User: The target is guanosine-3',5'-bis(diphosphate) 3'-pyrophosphohydrolase MESH1.

Target sequence: MEALHPTAKLMQGLQFAASKHRTQLRKDNETPYINHPINVATILAVEGGISDENVLIAALLHDTVEDTDTTFEEIAQHFGEEICAIVREVTDDKTLRKQERKRLQIEHAASSSENAKLVKLADKLDNLRDLNRKAPIGWTPERQEQYYVWAKKVVDNMRGTNVELERELDEIFKTKKLL

Starting binder sequence: SLEEERELIRRAYEAIREHLDRLREHVAEAERRGNGKHAEILRKLFGALLPLWVRYKDEYDRLEAAIRRAQ

Advisor: All structures and binding effects discussed here are predicted by computation rather than measured in a laboratory.

User: In the first round, what does K37->N in the binder's second helix do?

Advisor: The predicted effect is neutral. Lysine only grazes the target's S51, and the shorter, uncharged asparagine does the same, so little seems to depend on this side chain. The starting design remains the parent sequence.

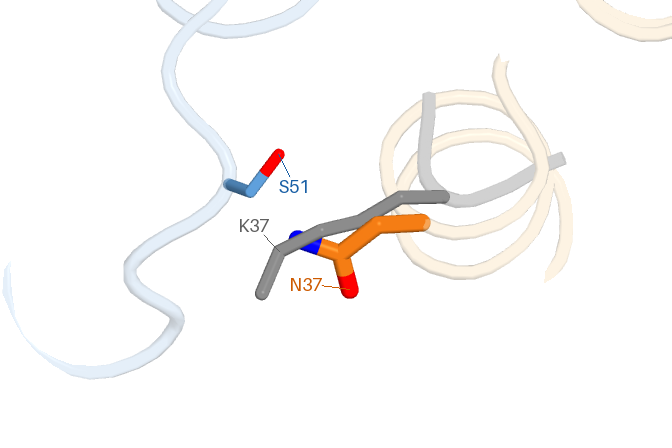
K37->N beside the target's S51, with the old side chain in gray, the new one in orange and target residues in blue. Only one of the repeated predictions is pictured each time, with dashes for its possible hydrogen bonds; some don't hold up in repeat predictions, and the text doesn't count them.

User: What about I9->D/H38->Y, one mutation in each helix?

Advisor: The pair is computed to be strongly unfavorable and is dropped. D9 forms a salt bridge with the target's R22, which isoleucine only brushed. Y38 rests against the target's V46 and hydrogen bonds to its backbone, replacing histidine's bond to the neighboring A45 backbone. Meanwhile, the binder's E5 loses its own bridge to R22, and its L8 comes away from the target's T23 and P32. D9 may compete with E5, but neither mutation can be blamed separately.

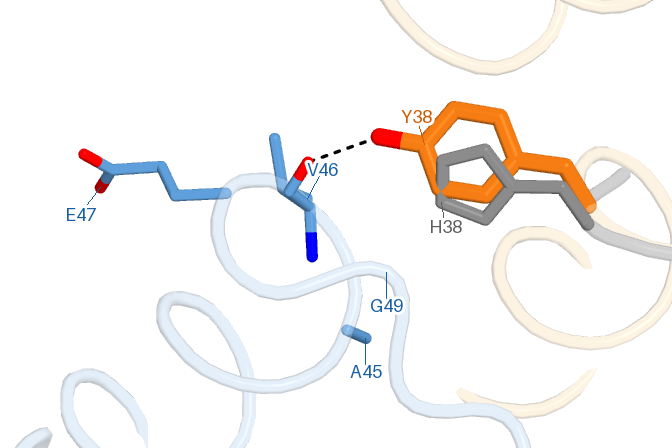
H38->Y with the target's A45, V46, E47 and G49.

User: How does A48->F in the second helix fare?

Advisor: It is much less likely to bind, by the model. Phenylalanine touches the same target residues as alanine, L10 and M11, while the binder's P51 loses its packing on M11 and its L8 leaves the target's P32. The helices probably sit too close here to admit a ring, so A48 stays.

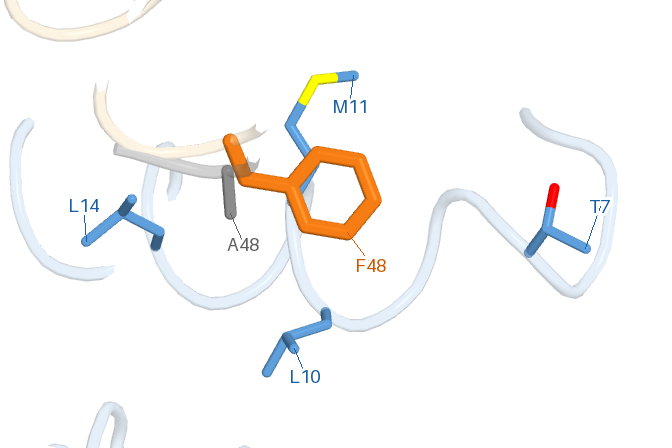
A48->F with the target's T7, L10, M11 and L14.

User: And R22->I/L52->T in the binder?

Advisor: The predicted effect is strongly negative, so neither is kept. I22 reaches the target's V46, where arginine had no lasting contact. L52 lay against the target's L14 and A18, whereas T52 hardly reaches L14. The binder's R11 gains a salt bridge to the target's E30 but loses P32, and the binder's E5 and L8 lose contacts too. A polar, beta-branched threonine may suit this nonpolar helical site poorly, though its effect is not isolated.

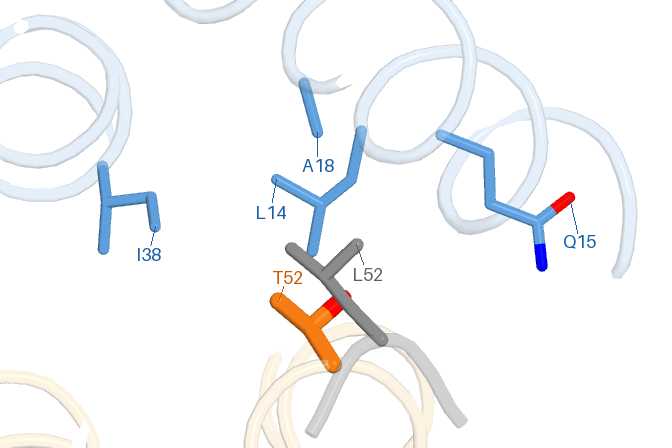
L52->T with the target's L14, Q15, A18 and I38.

User: What happens with K44->D/L49->Q, both in the second helix?

Advisor: This variant is less likely to bind, by the model, and the parent sequence stands. Reversing the charge at position 44 trades a salt bridge with the target's E53 for a hydrogen bond and packing with its T7. Q49 keeps leucine's contact with the target's L14 but loses I38, and brings an amide onto a hydrophobic surface. Either change could account for the decline.

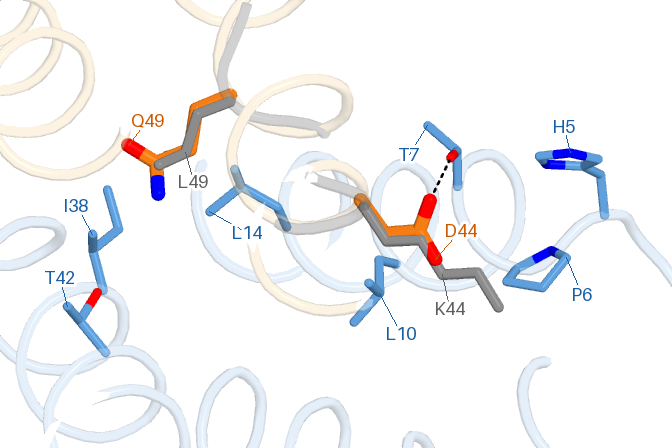
K44->D/L49->Q with target residues including T7, L10, L14 and I38.

User: What does H38->M do?

Advisor: The predicted effect is positive. Histidine's hydrogen bond to the target's A45 backbone gives way to methionine packing against the target's V46. A flexible, nonpolar chain plausibly suits this patch better than a polar ring. The gain comes despite losses elsewhere, including the hydrogen bond from the binder's H19 to the target's N39. The parent sequence now carries M38.

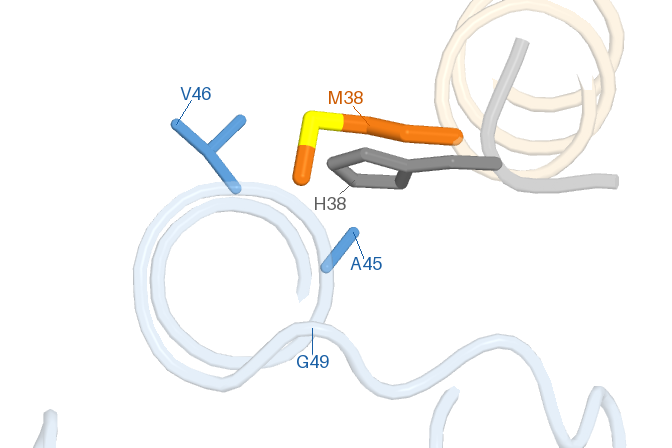
H38->M with the target's A45, V46 and G49.

User: How about E5->Y/H19->F in the first helix?

Advisor: That is computed to be highly unfavorable and is discarded. In the parent sequence, E5 pairs with the target's R22, while H19 hydrogen bonds to the target's N35 and lies against I38 and N39. The variant has no reliably predicted binding position, so its contacts cannot be described. Tyrosine lacks the charge for that salt bridge and phenylalanine cannot make that hydrogen bond, and either loss may matter.

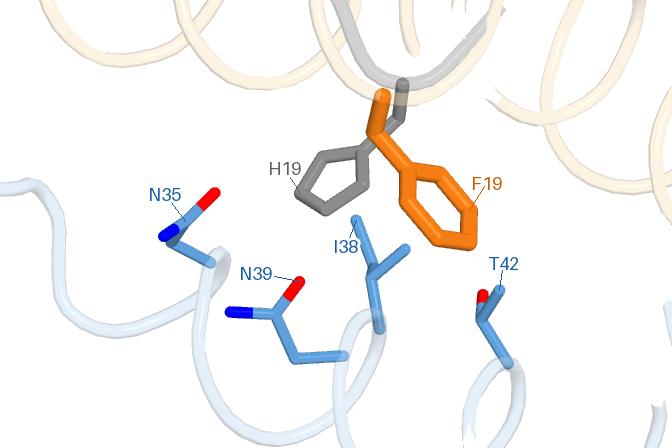
H19->F, with the variant overlaid on the earlier design's pose, near the target's N35, I38, N39 and T42.

User: And H19->W alone?

Advisor: By the model, the design becomes far less likely to bind, so H19 is retained. Tryptophan preserves the hydrogen bond to the target's N35 and the packing on I38 and N39, and adds T42. Those local contacts do not explain the result. The larger ring may shift the binder, since its R11 and I41 lose packing on the target's E30 and S51, respectively.

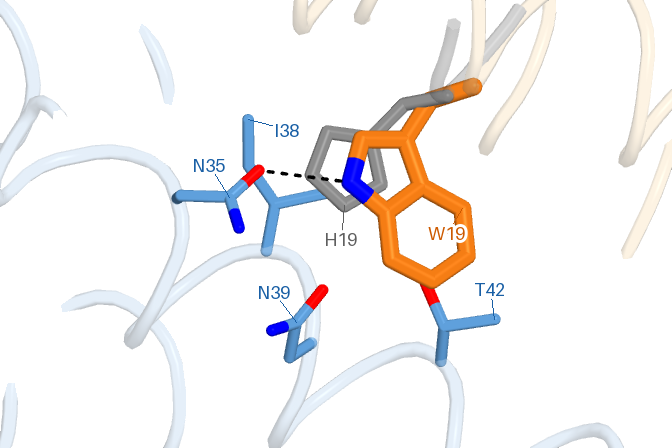
H19->W with the target's N35, I38, N39 and T42.

User: What comes of P51->A/L52->A in the second helix?

Advisor: Together they are computed to be favorable. A51 settles against the target's M11, which proline only skimmed in the parent sequence. A52 keeps leucine's contact with the target's L14 but gives up A18. Elsewhere, the binder's I16 gains the target's I38 and its M38 gains A45 and G49, although its R11 and A12 lose some packing. Removing proline may regularize the helix, and less bulk may let it sit closer, but the credit cannot be divided. Both alanines join M38 in the parent sequence.

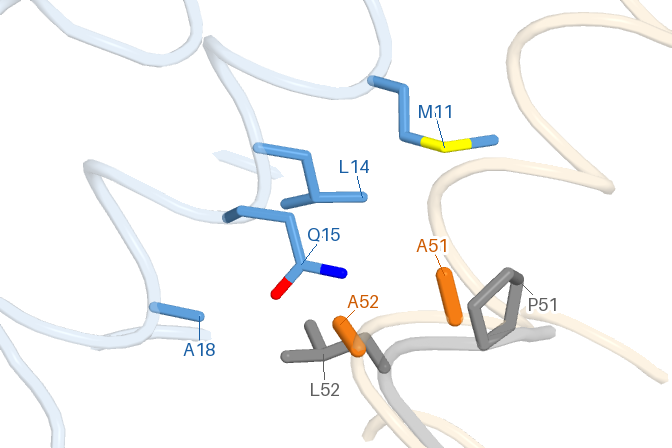
P51->A/L52->A with the target's M11, L14, Q15 and A18.

User: What is the effect of H26->Y in the first helix?

Advisor: The design is about as likely to bind as before, by the model. Tyrosine keeps histidine's contact with the target's V46 and extends to T42, while the binder's K44 loses its packing on the target's T7. There appears to be room for the larger ring but no net reward, and H26 stays.

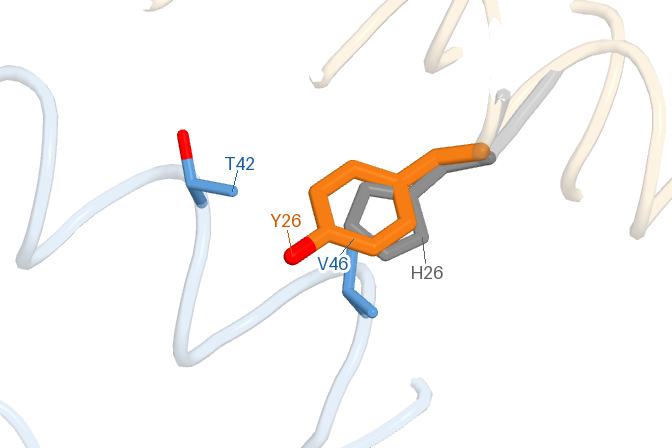
H26->Y with the target's T42 and V46.

User: And A28->D/R55->N, one in each helix?

Advisor: The pair is computed to be neutral and is not carried forward. Position 28 has no consistent contact with the target as either residue. N55 keeps arginine's hydrogen bond to the target's Q15 but no longer packs against it, suggesting that a shorter polar side chain can serve here.

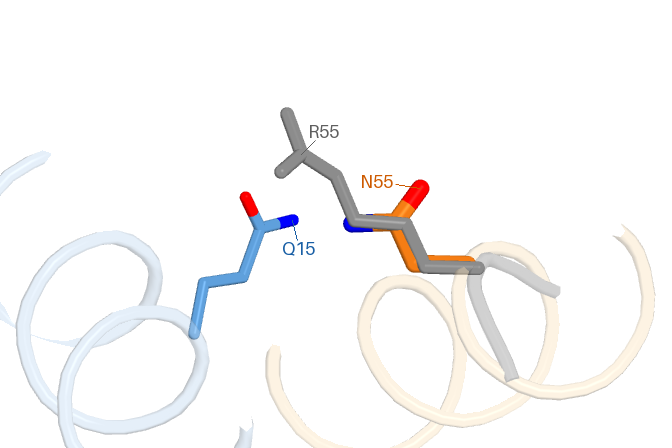
R55->N with the target's Q15.

User: What if the first helix takes I16->L/H26->Y?

Advisor: The prediction shows little change, leaving the parent sequence as it is. I16 touches the target's I38, and leucine reaches both I38 and I34. Y26 again adds the target's T42 to V46. Covering more surface brings no evident benefit.

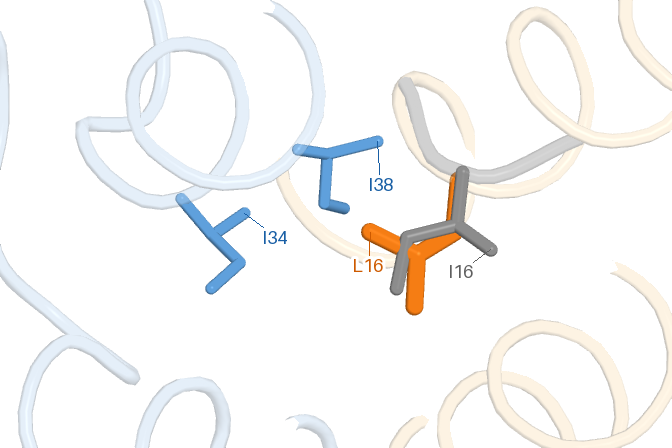
I16->L with the target's I34 and I38.

User: How does A52->F in the binder turn out?

Advisor: Its predicted effect is negative and large, so A52 remains. Alanine touches only the target's L14, while phenylalanine also reaches A18, I34 and I38. However, the binder's Y56 loses its packing and backbone hydrogen bond at the target's A18, and its I9 loses the target's R22. Contacts gained elsewhere do not compensate. The ring probably takes up space that its neighbors need to approach the target.

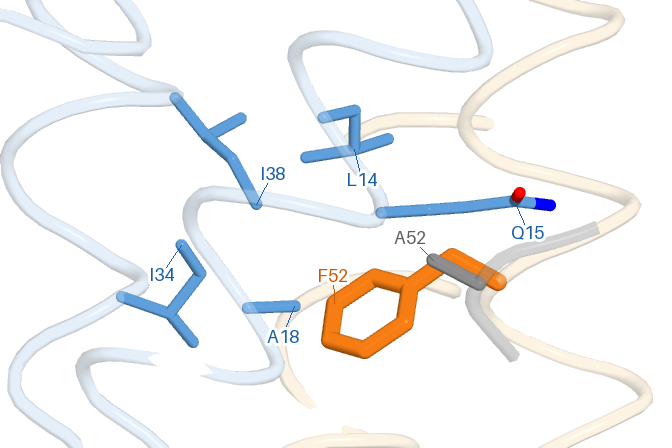
A52->F with the target's L14, Q15, A18, I34 and I38.

User: What about I16->L by itself?

Advisor: It is computed to be neither favorable nor unfavorable, and I16 is kept. Leucine again adds the target's I34 to I38, while the binder's K44 loses packing on the target's T7. The two similarly sized hydrophobic residues seem interchangeable here.

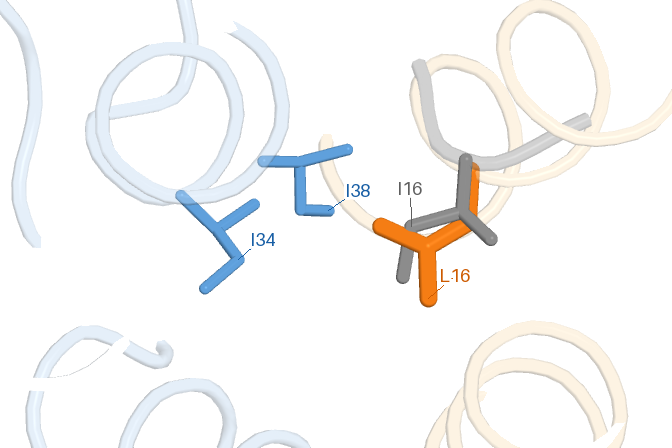
I16->L alone, beside the target's I34 and I38.

User: What does A12->N/G47->A do in the binder?

Advisor: The likelihood of binding is essentially unchanged, by the model, and neither is adopted. A12 only lightly touches the target's R22, P32 and I34, whereas asparagine hydrogen bonds to the R22 backbone and rests on I34. Position 47 just grazes the target's M11 either way. The new bond may merely repay the cost of taking the amide out of water.

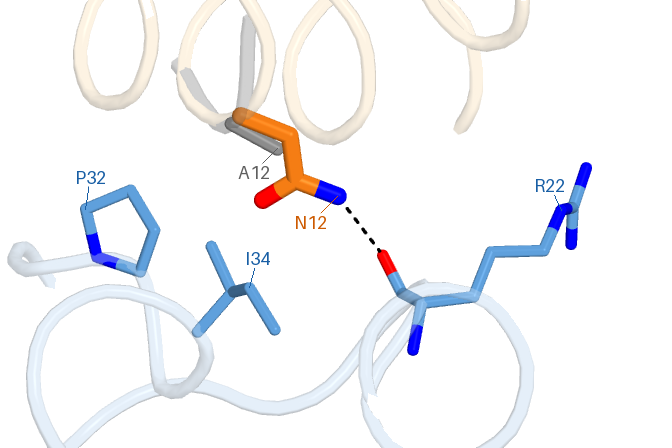
A12->N with the target's R22, P32 and I34.

User: And the binder mutations H26->Y/E40->S?

Advisor: Their predicted effect is negligible, so the parent sequence holds. Y26 spans the target's T42 and V46, where histidine touched only V46. Neither glutamate nor serine at position 40 keeps a contact with the target, which probably explains why removing that charge matters little.

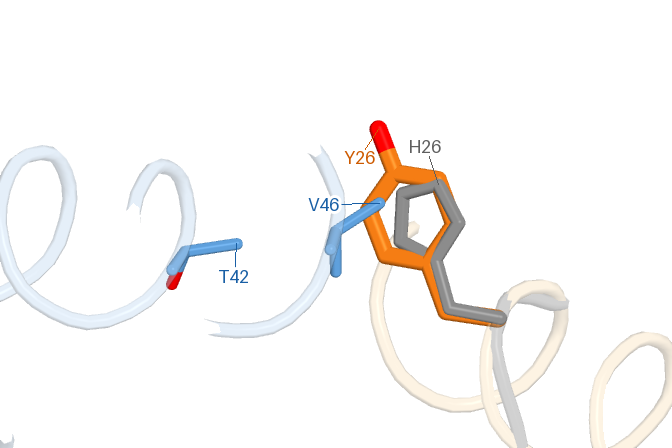
H26->Y from this pair, with the target's T42 and V46.

User: Which design is best overall?

Advisor: The starting design with H38->M/P51->A/L52->A. It is more likely to bind than the start, by the model, and its interface is predicted with confidence.

Final sequence: SLEEERELIRRAYEAIREHLDRLREHVAEAERRGNGKMAEILRKLFGALLAAWVRYKDEYDRLEAAIRRAQ

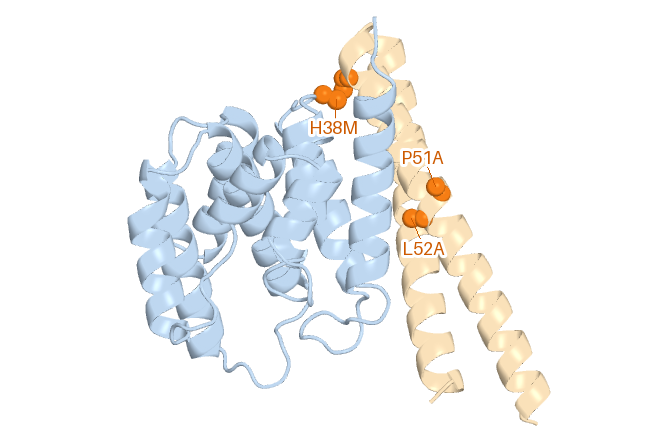
The whole final complex, with the target in pale blue, the binder in pale orange and the side chains that differ from the start as orange spheres.

User: What does this target want from a binder?

Advisor: The predictions favor a close, largely nonpolar fit along the binder's second helix. Small residues at 48, 51 and 52 face the target's M11 and L14, with the binder's L49 reaching L14 and I38. A flexible hydrophobic M38 covers the target's A45 and G49, and the binder's I41 lies against S51, E53 and L56. On the first helix, position 16 takes isoleucine or leucine against the target's I38, and position 19 does best with a compact histidine bonded to the target's N35.

Polar contacts surround this core. The binder's E5 and E59 pair with the target's R22, its K44 with E53, its R55 with Q15, and its Y56 with the A18 backbone, though none was tested alone. Binder positions 26, 28, 37, 40 and 55 tolerate the substitutions tried.

The predictions most clearly disfavor phenylalanine at binder position 48 or 52 and tryptophan at 19. They also argue against polar residues at 49 or 52 and against replacing E5 or K44, although that evidence comes only from paired mutations. Added contacts alone are a poor guide here, and the predictions favor side chains that fit without displacing their neighbors.